Biochemist: The target is the gas vesicle protein GvpO from an unclassified Cognatiyoonia: MKHEANVQFKTAQKEVDAPSMLEAISAAKSAVSSMTGQSVDAIVECKRRDGNDWSVSIDVIESHARLGDNDLLATYLVEIGSSGEVVGFCRLRRYHREDRDG

The starting binder is a nanobody, numbered sequentially along its chain: QVQLVESGGGSVQAGGSLRLSCAASGSISSFDIVAWFRQAPGKGREGVAVIKNGRPRYDAVKGRFTISQDNAKNTLYLQMNSLKPEDTAMYYCAATRERGSDPDSDREEFEVYWGQGTQVTVSS

Where do they meet?

Structural biologist: The binder's framework, CDR1 and CDR2 cover a target helix around S30 to M35, while CDR3 runs along the target strand from F89 to R94. Every structure and binding effect we discuss is computed, not measured.

Biochemist: Take the swap R99I in CDR3, where the arginine has no lasting target contact. What happens?

Structural biologist: This candidate scores above the start and becomes the template, the design that further swaps build on. I99 makes no steady contact either, but binder V112 now meets target V87 and F89, so the benefit may be indirect.

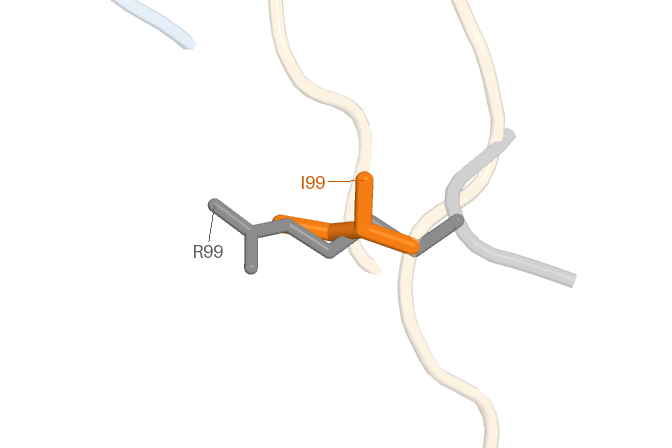
R99I, with no target residue near enough to draw; close-ups show old side chains in gray, new ones in orange and target residues in blue. In every panel, a dashed line is a polar contact in that particular model; some don't hold up in repeat predictions, and the text doesn't count them.

Biochemist: What about I33L/T96Y/D106V/F110I? I33 and T96 touch target M35, T96 and F110 touch target F89, and D106 forms a salt bridge with target R94.

Structural biologist: Predicted binding is far weaker, and no reliable pose emerges. Losing the charge or the ring could matter, but the four swaps can't be separated.

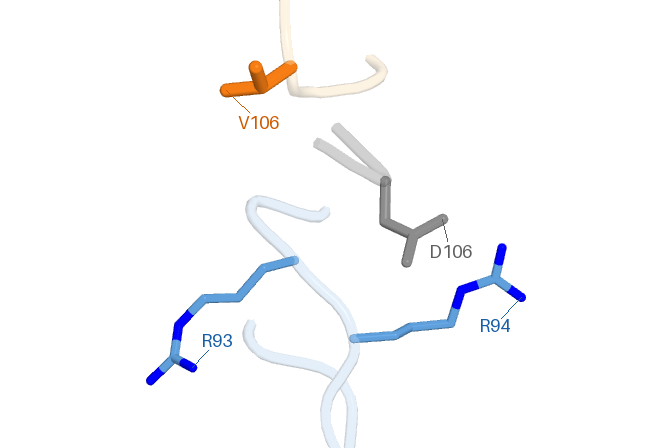
D106V laid onto the earlier pose, with target R93 and R94.

Biochemist: And F110Y alone? The phenylalanine rests against target F89, and their backbones share a hydrogen bond.

Structural biologist: The predicted effect is neutral, so the template stays. Tyrosine keeps both interactions, and its hydroxyl apparently adds little.

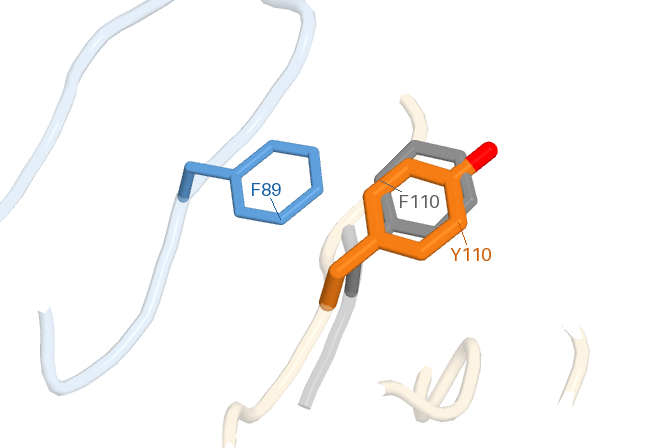
F110Y beside target F89.

Biochemist: How does R107V/E109I fare? Both original residues touch target C90, and R107 also reaches target L92.

Structural biologist: It scores below the template. I109 still meets C90, while V107 retains only L92. The shorter side chain covers less of the strand, though that alone may not explain the drop.

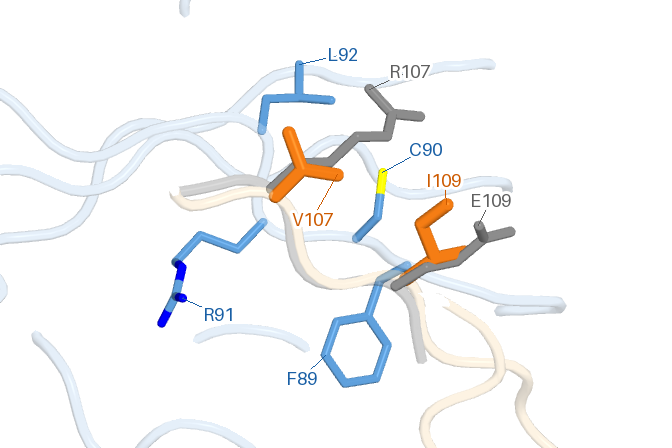
R107V/E109I along target F89 to L92.

Biochemist: E109W/F110V/V112W changes the residues lying against target C90, F89 and V87. What is predicted?

Structural biologist: A large negative effect, with the binder's placement uncertain. Two tryptophans may crowd the strand, and valine removes the ring beside target F89.

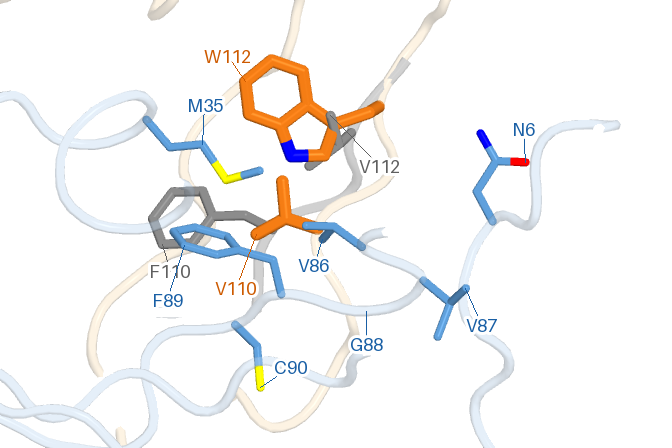
V112W and F110V, with target residues including M35, V87 and F89.

Biochemist: Suppose we take T96V/R107V. T96 contacts target M35 and F89, and R107 contacts target C90 and L92.

Structural biologist: Predicted binding is stronger, and both swaps join the template. V96 keeps only M35, V107 keeps only L92, and binder V112 loses its packing against target V87 and F89, so the contacts don't explain the gain. Perhaps a methyl in place of threonine's hydroxyl suits the nonpolar methionine.

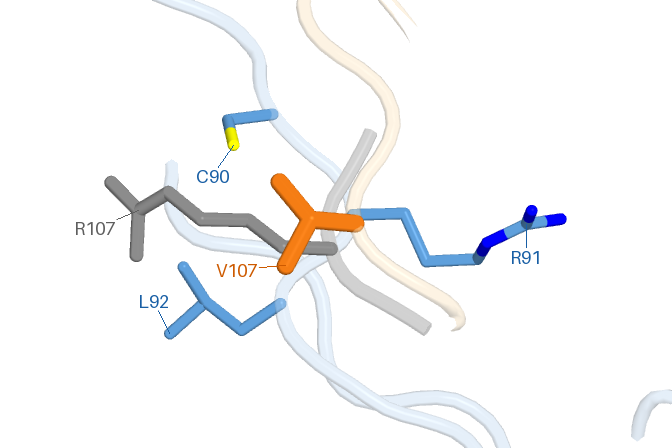
R107V with target C90, R91 and L92.

Biochemist: What of R57T/E109I/F110Y? R57 in CDR2 has no steady partner, E109 now grazes target F89 and C90, and F110 pairs with target F89.

Structural biologist: The predicted effect is positive, and all three carry forward. Contacts are essentially unchanged, leaving the cause open. Isoleucine's preference for extended backbones might help CDR3 lie along the target strand.

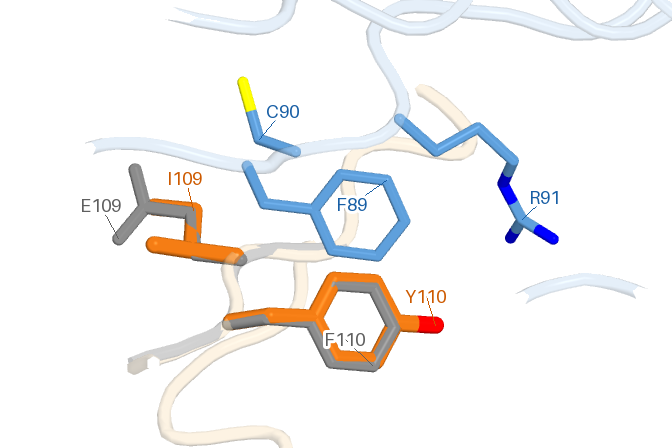
F110Y and E109I with target F89, C90 and R91.

Biochemist: Consider V50I/S105L/D106S/V112I. V50 sits against target S34 and D106 bridges to target R94. S105 brushes target L92 and R93, as V112 does target V86 and F89.

Structural biologist: That candidate scores far below the template. I50 and L105 keep similar contacts, and I112 settles against V86. S106 preserves a backbone hydrogen bond to target R91 but loses the salt bridge, a plausible cost, as is the extra bulk at binder position 50.

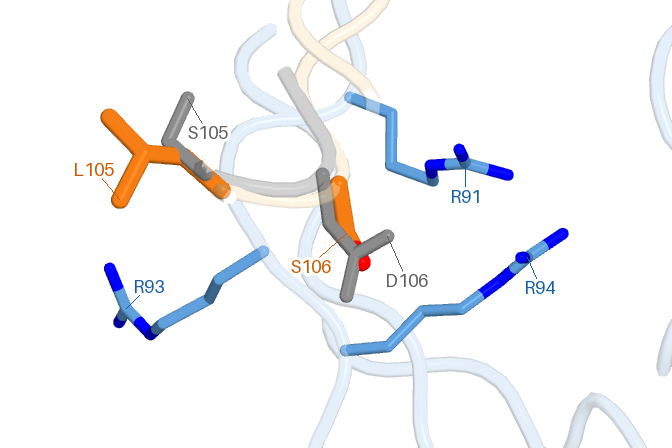
D106S and S105L with target R91, R93 and R94.

Biochemist: E108 holds target R91 through backbone pairing, packing and a salt bridge. What does E108Y do?

Structural biologist: It makes predicted binding weaker. Tyrosine keeps the pairing and packing, but not the bridge. Binder D106 now bridges to R91, giving up its backbone bond there and its packing against target R93 and R94. This arginine-rich stretch seems better served by two acids.

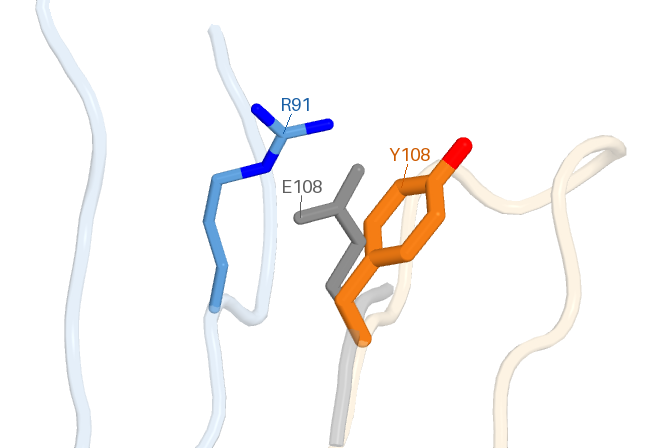
E108Y beside target R91.

Biochemist: And V96I, where the valine leans on target M35?

Structural biologist: The predicted effect is negative. Isoleucine touches the same methionine and gains no partner, so its additional carbon may simply fit less comfortably.

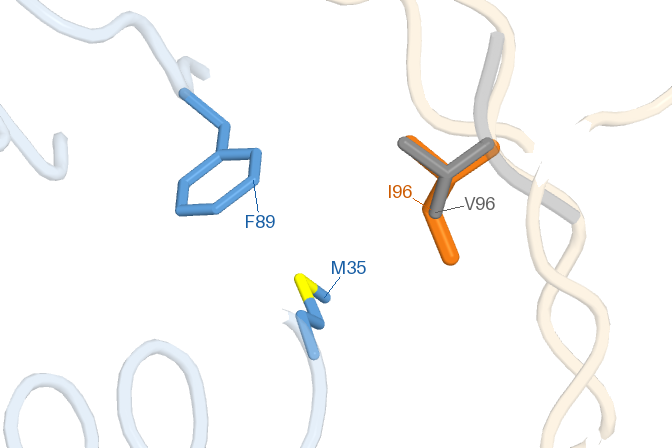
V96I with target M35 and F89.

Biochemist: How about V50L/I109V/Y110L? V50 meets target S34, I109 skims target F89 and C90, and Y110 lies against that same F89.

Structural biologist: Predicted binding is much weaker, with no dependable pose to inspect. A larger residue at 50 and the missing ring at 110 are both suspects.

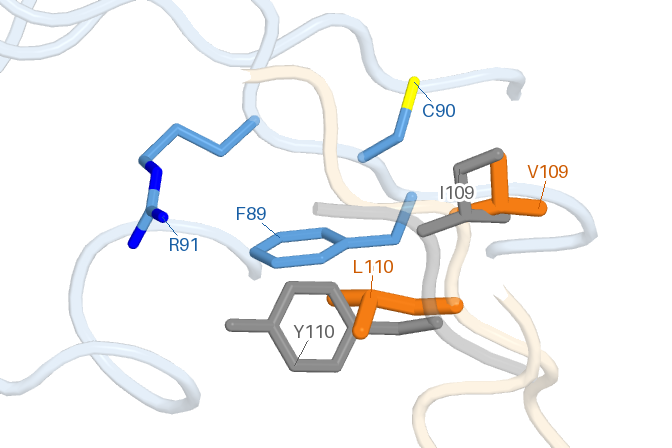
Y110L and I109V with target F89, C90 and R91.

Biochemist: V50P/S105R/I109F/Y110G alters those same positions plus S105, which lightly touches target L92 and R93. What follows?

Structural biologist: It scores far below the template, and the binder shifts. F109 reaches target L77, V78, E79 and G88, but P50 hardly meets S34, R105 has no stable contact, and G110 keeps only its backbone bond. New contacts form elsewhere, yet framework contacts with target S83 and E85 disappear. The new arrangement apparently can't replace the old packing.

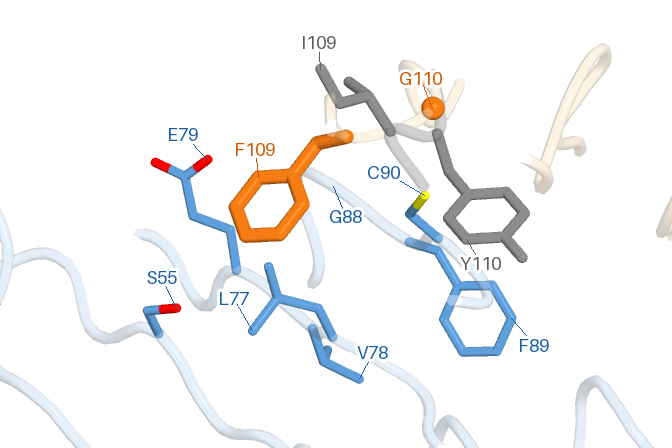
I109F and Y110G, with the old binder laid onto the new pose, near target L77 to E79 and G88 to C90.

Biochemist: What about D106K/V107D? D106 engages target R91, R93 and R94, while V107 touches target L92.

Structural biologist: The predicted effect is strongly negative. K106 has no lasting contact, and D107 remains against L92. The arginines probably repel lysine, and aspartate is a poor partner for leucine, though neither swap is isolated.

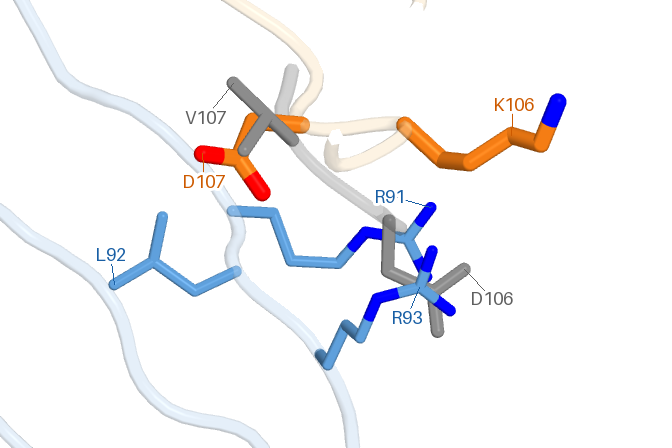
D106K/V107D, with the old binder laid onto the new pose, beside target R91, L92 and R93.

Biochemist: And V50L by itself, at the CDR2 contact with target S34?

Structural biologist: Predicted binding is far weaker. Leucine touches target M35 as well as S34, and binder V96 and V112 gain contacts, so lost packing isn't the explanation. I suspect the longer side chain changes how the binder sits on the helix.

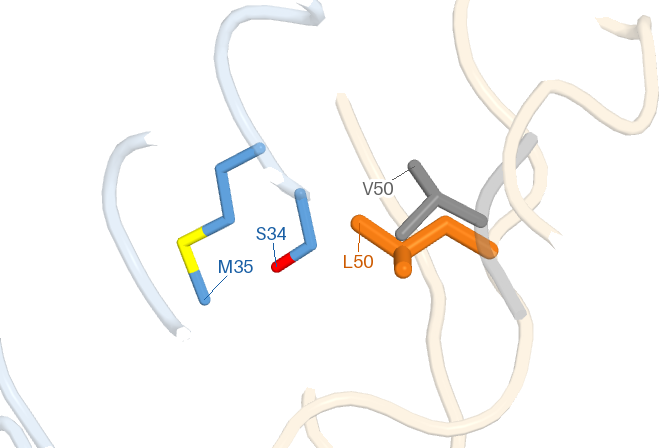
V50L with target S34 and M35.

Biochemist: Take I28L/E98R/S105T/V107F. I28 in CDR1 and E98 in CDR3 lack steady contacts, S105 grazes target L92 and R93, and V107 rests on that L92.

Structural biologist: This candidate scores above the template and replaces it. L28 and R98 still lack steady partners, T105 brushes target L92 to R94, and F107 covers both target C90 and L92. The broad nonpolar ring is a plausible contributor, but the credit belongs to the set.

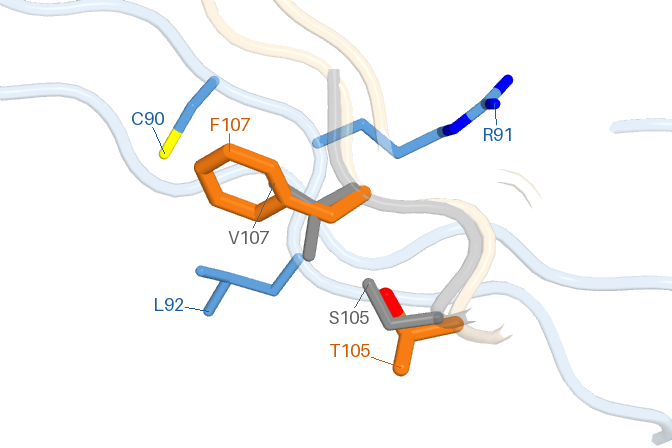
V107F and S105T with target C90, R91 and L92.

Biochemist: What does F107R/Y110G do, given F107 on target C90 and L92, and Y110 on target F89?

Structural biologist: Its predicted effect is large and negative. R107 keeps both partners, whereas G110 retains the backbone bond but loses the packing, and binder D106 slips off target R93. Glycine's missing ring and greater flexibility seem the likelier cause.

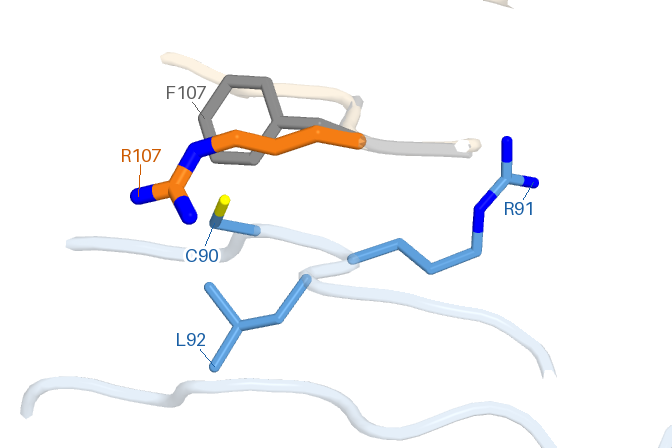
F107R with target C90, R91 and L92.

Biochemist: Which design comes out best overall?

Structural biologist: The one carrying I28L/R57T/T96V/E98R/R99I/S105T/R107F/E109I/F110Y. It scores far above the start and has a confidently predicted interface: QVQLVESGGGSVQAGGSLRLSCAASGSLSSFDIVAWFRQAPGKGREGVAVIKNGRPTYDAVKGRFTISQDNAKNTLYLQMNSLKPEDTAMYYCAAVRRIGSDPDTDFEIYEVYWGQGTQVTVSS

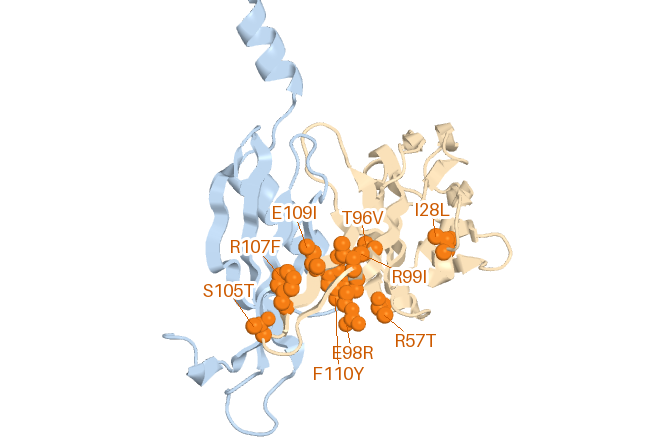
The final complex, with the target pale blue, the binder pale orange and side chains that differ from the start as orange spheres.

Biochemist: So what does this target want from a binder?

Structural biologist: The predictions favor a CDR3 that pairs its backbone with target F89 and R91 and matches the strand's side chains. That means acids at binder 106 and 108 for target R94 and R91, and phenylalanine or tyrosine at 110 against target F89. Nonpolar residues at binder 107 and 109 appear to suit target C90 and L92, but depend on context: R107V and E109I lose as a pair, though each wins in other company.

On the helix, the predictions favor compact valines at binder 50 and 96 against target S34 and M35, supported by binder I33, F37 and Y58. Framework Q39, R45 and W114 hold the target loop from S83 to V86.

They argue against enlarging either valine or removing the acid at 108 and, on the evidence of combined swaps, against losing the acid at 106 or the ring at 110. Extra contacts alone don't ensure stronger predicted binding.